# A nanobody against a Nitrospira DUF2132 protein

The target is a DUF2132 domain-containing protein from Candidatus Nitrospira nitrificans.

Target sequence: MNQPRSMTHPRDPLHGMTLETIITTLVARHGWAKLGARVPIRCFRHHPTIRSSLTFLRKTPWARKRVEQMFIAELP

Starting nanobody: EVQLVESGGGLVQAGGSLRLSCAASGRTDDIYAMGWFRQAPGKERTFVARISWSGDFTYYADSVKGRFTISRDNAKNTVYLQMNSLKPEDTAIYYCAAIVIDDGYRLSYYWGQGTQVTVSS

Modelled complex:
Amino acid sequence: MNQPRSMTHPRDPLHGMTLETIITTLVARHGWAKLGARVPIRCFRHHPTIRSSLTFLRKTPWARKRVEQMFIAELP
Amino acid sequence: EVQLVESGGGLVQAGGSLRLSCAASGRTDDIYAMGWFRQAPGKERTFVARISWSGDFTYYADSVKGRFTISRDNAKNTVYLQMNSLKPEDTAIYYCAAIVIDDGYRLSYYWGQGTQVTVSS
């Protein structure tokens, strides 16, 4: 195989990660306002909570992927 | 399952510019982000820039901010790294990477073969 899944990869930064930890981290990092500006979904803009956001994201694959993409792109 | 082909490397004088390309093929539906890493002789591979697959989110190493721009072509599975104001310290093999996540949040990296960038003073 000429494309191994991991060659000189650093430690997996998502080991043990959950969607809840991802959203909690993004909210702590950016706040709800910036998060809603970057990912414009209603649950981030109208009375946002971690719980309501998790409920929406678990039901909404396109939104979940968008949030996950933001998190991955920002990895150190 | 993902194949990456870099191009655009070469020799350039300090202060000059180069544009790297990375074409992705295969199972690209699972890609979450693509990026560039570089490896100077005798050193470890280090992060340069990353762009989300949607194109909305970018991130840069401090050493290249303001000089390098990562972008994605919507019509192609291709990511670009525009490198301006190049310095001898930018000399390295540049590797394209594609980042895939499975259901358990396990990261998998797919790597290209690398393209040499040499910046002469």

The site centres on the target's C-terminal helix. The nanobody's first binding loop, CDR1, starts against target K65, E68 and Q69. CDR2 covers the end of the helix and reaches target R38, while CDR3 meets I72 and a largely nonpolar patch running from L14 to I22.

Numbering is sequential along each chain and follows no antibody scheme. Every structure here is predicted and every outcome is computed from those predictions, with nothing measured. Each variant is made from the best design so far, called the reference, and compared with it.

## CDR3 and CDR2 along the helix

The first swap, V100D, replaces a CDR3 valine that has no steady contact with the target. The variant is superior by the score and becomes the reference. D100 has no steady partner either, so the contacts do not explain the gain.

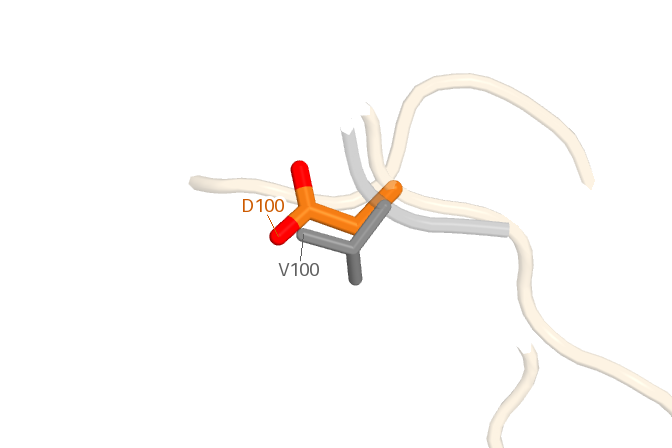
V100D, with the old side chain gray and the new one orange; target residues, blue in these close-ups, are too distant to appear. The close-ups each come from a single predicted structure, whose polar contacts are dashed; only those that persist from model to model count as bonds in the text.

Y59R/I101L changes a tyrosine lying against target E74, L75 and P76, and an isoleucine against E68 and I72. By the score the pair is superior, and both swaps are kept. Each new residue has the same neighbours as before. Arginine may suit the acidic end of the target, or leucine may fit the helix better, but this variant cannot separate the two.

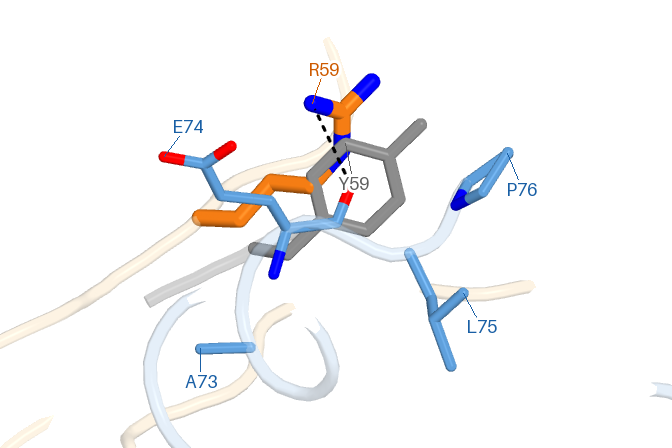
Y59R beside target A73, E74, L75 and P76.

## CDR2 and CDR1 near target R38 and Q69

F57V shrinks a CDR2 residue whose ring rests on target R38 and M70. The result is far inferior by the score and is discarded. The prediction cannot place this nanobody reliably, which suggests that the ring helps hold the current arrangement.

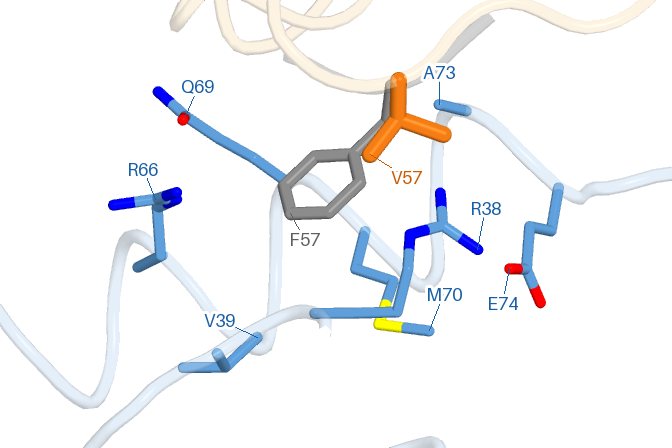
F57V laid onto the earlier design's pose, near target R38, V39 and M70.

F57L/R106H replaces the same ring with leucine and changes a CDR3 arginine that grazes target H9 and D12. This variant is inferior by the score, so the reference stands. L57 touches target R38, M70 and A73, and H106 hydrogen-bonds to D12. However, binder S54 loses its hydrogen bond to Q69, D56 its salt bridge to R66, and R59 its packing against E74. These CDR2 losses may outweigh the gains.

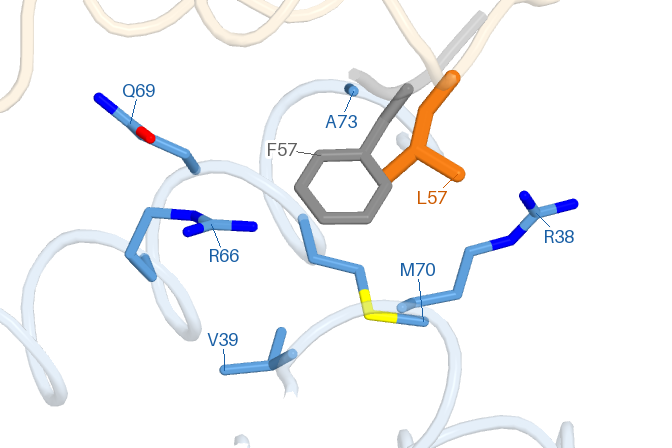
F57L among target R38, M70 and A73.

I31T/F57V combines valine in place of that ring with a change to a CDR1 isoleucine that has no steady contact. It is far superior by the score and becomes the reference.

The nanobody shifts on the target. V57 now lies against target E74, and T31 brushes K65, R66 and Q69. Binder A33 and I99 gain backbone hydrogen bonds to Q69, and D100 forms a salt bridge with K65. In exchange, binder D29 loses its bond to K65 and Y32 lets go of E68. Only I31T distinguishes this variant from F57V alone, so threonine makes the difference when valine is present, probably by favoring the new pose. Whether it would help alongside F57 is untested.

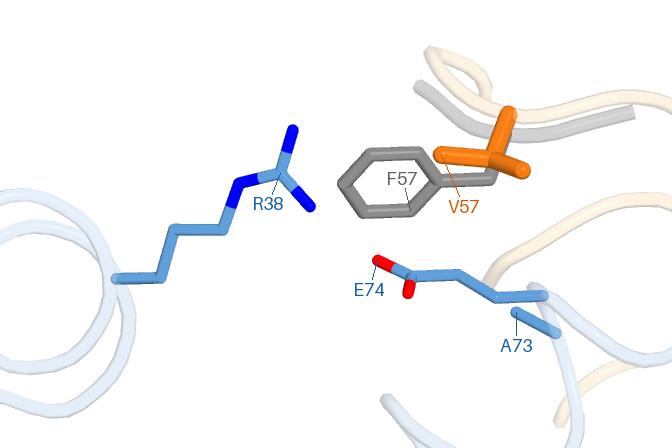
F57V near target R38, A73 and E74, with the old binder laid onto the new pose.

## CDR3 and CDR1 between the helix and the N-terminal loop

D102Y/L107F replaces an aspartate without a steady partner and a leucine nestled against target L14 and L75. The score rates it far inferior, and neither swap is kept. Y102 finds no partner, while F107 adds target P13 and I72 to leucine's contacts. Despite further gains elsewhere, binder Y105 loses its packing against M17, L19 and I22. The larger ring may push CDR3 off that patch, though losing the aspartate could also matter.

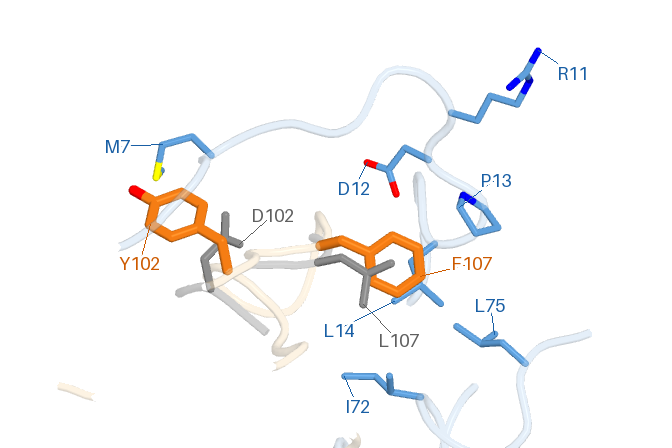
L107F and D102Y, with target P13, L14, I72 and L75.

D100P removes the aspartate that pairs with target K65 and sits near the like-charged E68. Far inferior by the score, it is dropped. No dependable pose emerges. Proline cannot form the salt bridge and also constrains the backbone, and either effect could unsettle CDR3.

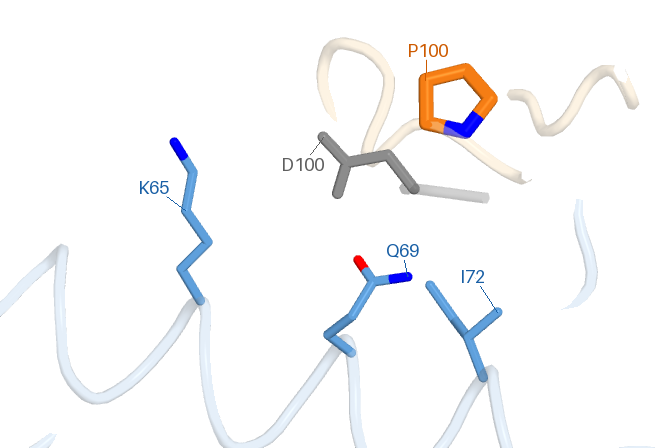
D100P near target K65, Q69 and I72.

T31Y/Y109F alters two light contacts, the threonine's with target K65, R66 and Q69 and the tyrosine's with P4 and R5. The variant is inferior by the score and is set aside. Y31 leans on target R66, while F109 meets M7 and makes a backbone hydrogen bond with R5. These added contacts do not explain the decline, although position 31 may prefer a small polar residue.

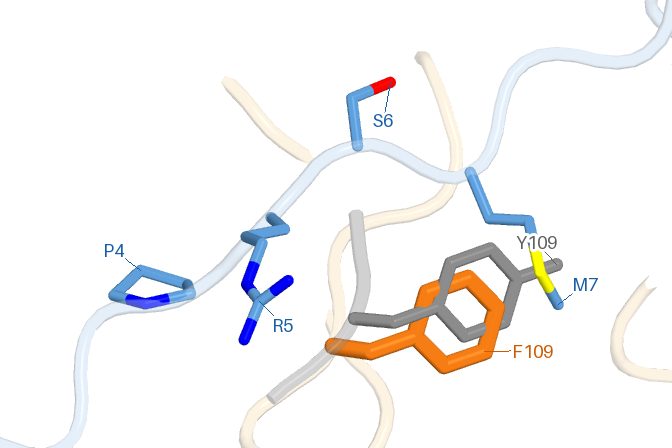
Y109F beside target P4, R5, S6 and M7.

D102T changes only the CDR3 aspartate that lacks a steady contact. By the score it is inferior, and D102 stays. Threonine makes no steady contact either. The aspartate may matter through loop shape or overall charge, which would also fit D102Y/L107F.

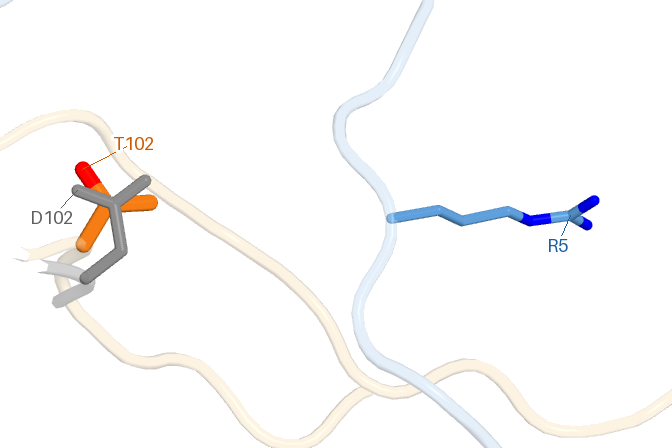
D102T with target R5.

Y32I/G104N replaces a tyrosine that skims target K65 and Q69 and a glycine that just reaches M17. It proves far inferior by the score and is not retained. The pose shifts, with I32 settling against target E68, Q69 and I72 and N104 left without a partner. CDR2 gains contacts with Q69, but binder A33 and I99 lose their backbone bonds to it, and I99 leaves I72. This rearrangement is a plausible cause, and either swap could drive it.

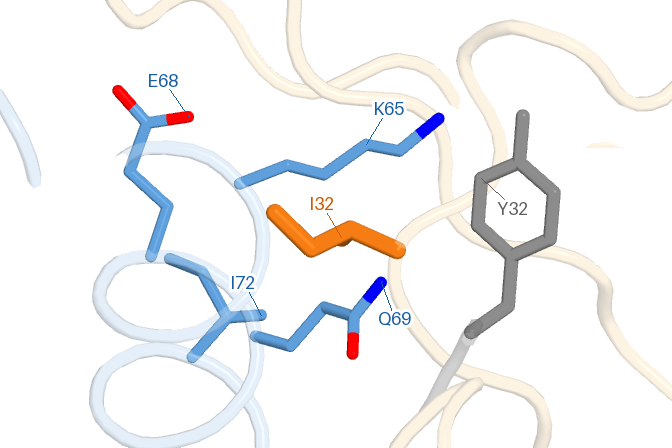
Y32I with target K65, E68, Q69 and I72.

## The L19 patch and the target's C-terminal tail

G104Y/Y105F changes the glycine near target M17 and a tyrosine that lies against M17, T18, L19, I22 and E68, hydrogen-bonding to E68. The score is essentially level, and the reference is unchanged. F105 keeps all those partners except E68, Y104 has no steady contact, and binder Y109 gains a backbone bond to target S6. The ring at 105 seems to matter more than its hydroxyl, unless the other changes mask a loss.

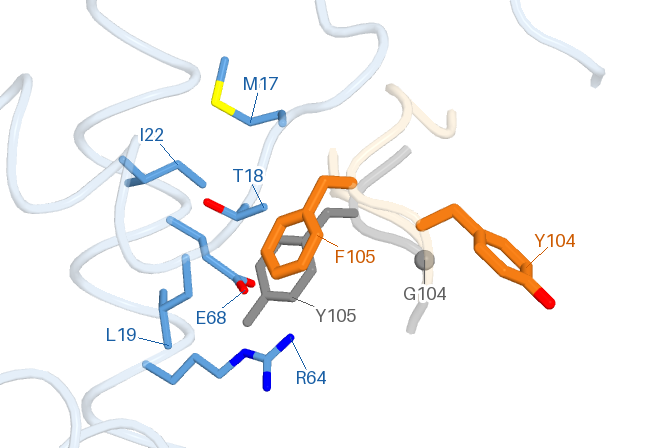
Y105F and G104Y, with target M17, T18, L19, I22 and E68.

G104R/Y105W puts a positive charge and a larger ring at the same two positions. This combination is far inferior by the score and is rejected. W105 touches the same five residues as tyrosine but lacks the hydrogen bond, and R104 has no steady partner. Since F105 also lacks that bond, tryptophan's bulk or arginine's charge is a likelier cause.

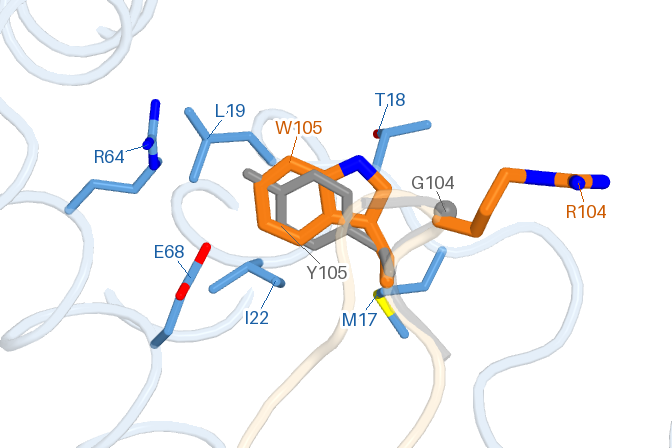
Y105W and G104R, with target M17, L19, I22, R64 and E68.

R59Y/D100F restores tyrosine where arginine lightly touches target A73, E74 and L75, and removes the aspartate paired with K65. By the score it is far inferior, leaving the reference in place. The model finds no convincing placement. Loss of the salt bridge may contribute, but the two swaps cannot be judged separately here.

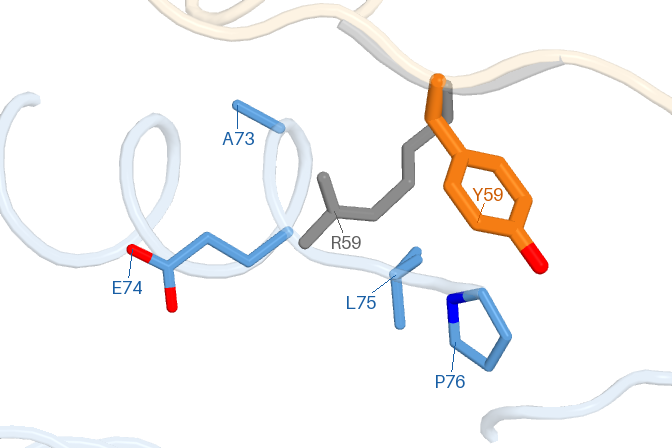
R59Y laid onto the earlier design's pose, beside target A73 through P76.

Y105K exchanges the ring on the L19 patch, along with its bond to target E68, for a flexible charged chain. The swap is inferior by the score, and tyrosine remains. K105 only grazes target L14 and M17 and forms no salt bridge with E68, consistent with a patch that prefers a broad nonpolar face.

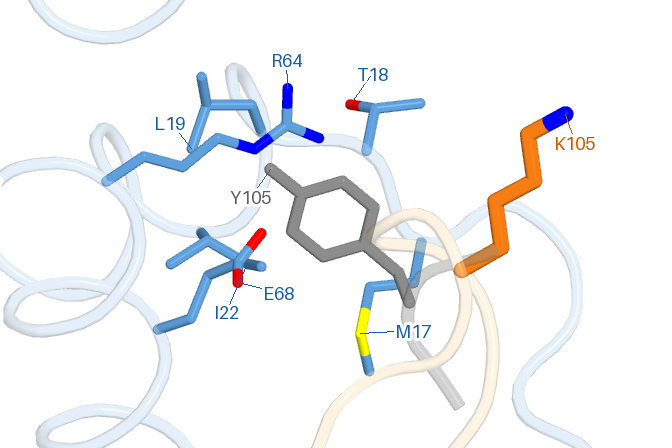
Y105K with target M17, L19, I22 and E68.

R59Y alone replaces the arginine that skirts target A73, E74 and L75. It is far inferior by the score, so arginine is kept. Yet Y59 hydrogen-bonds to the backbone of E74 and rests on L75 and P76, and CDR3 gains contacts too. Charge offers a better explanation than packing, since arginine may attract E74 and the terminal carboxylate without a fixed salt bridge. That reading also fits the earlier gain from Y59R/I101L.

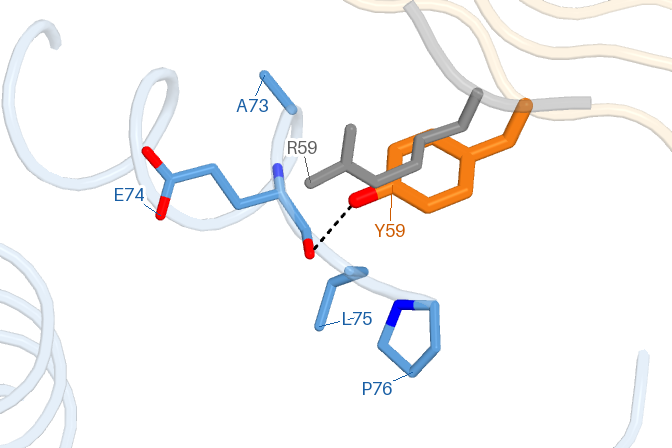
R59Y beside target A73, E74, L75 and P76.

Y105I/L107I replaces both the ring on the L19 patch and the leucine against target L14 and L75. The variant is far inferior by the score and goes no further. Its position on the target is uncertain. Isoleucine branches close to the backbone and may fit poorly at either site or both.

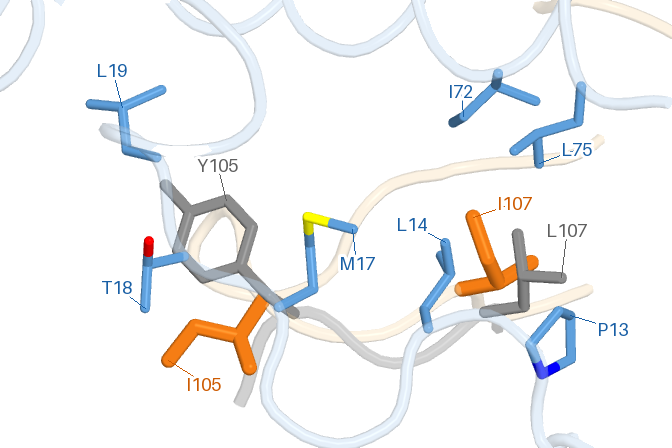
Y105I and L107I laid onto the earlier design's pose, near target L14, M17, L19 and L75.

## CDR1 and CDR2 along the helix and tail

T31L/R59Y changes the threonine bordering target K65, R66 and Q69, together with the arginine near E74. The score marks it far inferior, and the reference holds. No reliable complex is predicted. R59Y is costly by itself, so leucine's share is unknown.

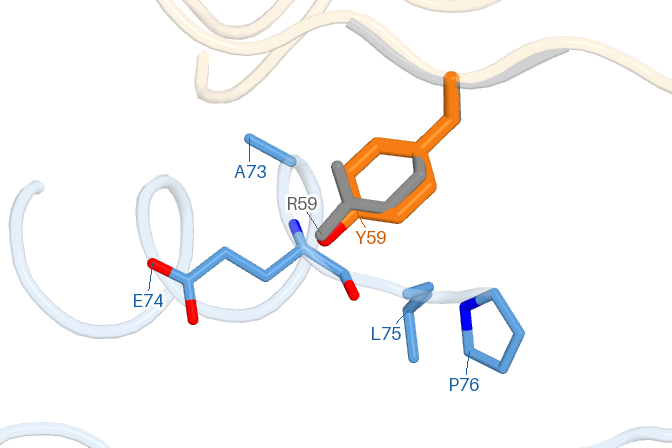
R59Y overlaid on the earlier design's pose, with target A73 through P76.

D29F/Y32I replaces an aspartate that now has no steady contact and the tyrosine skimming target K65 and Q69. It is inferior by the score and is not adopted. F29 finds no partner and I32 just reaches Q69, while binder W53 gains packing against Q69 and M70, and D100 a hydrogen bond to Q69. The contacts give no clear explanation, though adding a nonpolar ring with no target surface to cover may carry a cost.

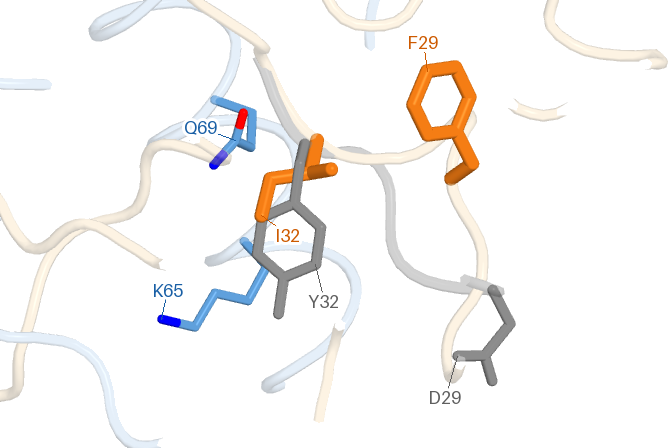
Y32I and D29F, with target K65 and Q69.

## The interface as a whole

The best design overall is I31T/F57V/Y59R/V100D/I101L. It is far superior to the start by the score, and its interface is predicted with moderate confidence.

Final nanobody: EVQLVESGGGLVQAGGSLRLSCAASGRTDDTYAMGWFRQAPGKERTFVARISWSGDVTRYADSVKGRFTISRDNAKNTVYLQMNSLKPEDTAIYYCAAIDLDDGYRLSYYWGQGTQVTVSS

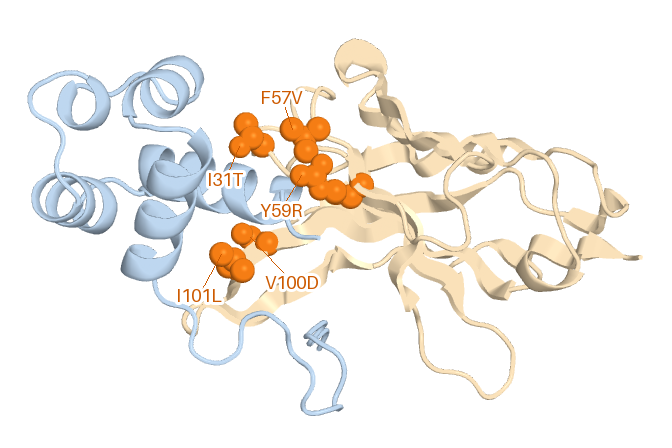
The final complex, with the target pale blue, the binder pale orange and side chains that differ from the start as orange spheres.

The predictions favor a binder whose CDR3 covers the target's nonpolar surface with moderately sized side chains. Binder I99 and L101 lie on I72, L107 spans L14 and L75, and position 105 lays a single aromatic ring over M17, T18, L19 and I22. Tyrosine serves there, and phenylalanine appears tolerated, at least alongside G104Y.

Around that core, the favored pose has backbone hydrogen bonds from binder A33 and I99 to target Q69, and it appears when a small polar T31 accompanies V57. Charges are largely complementary: binder D100 pairs with target K65, and D56 with R38. Binder R50 bonds to the backbone of I72, A73 and L75, while R59 sits near the acidic tail. Aspartate is also preferred at 102, despite having no steady contact.

The predictions disfavor proline at 100, threonine at 102, lysine at 105, tyrosine at 59, and valine at 57 while I31 remains. Larger or β-branched residues at 105 and 107, and isoleucine at 32, are suspect too, although they are tested only in pairs. Extra contacts alone are a poor guide against this target, especially when they cost the Q69 backbone bonds, the ring's seat on the L19 patch or a complementary charge.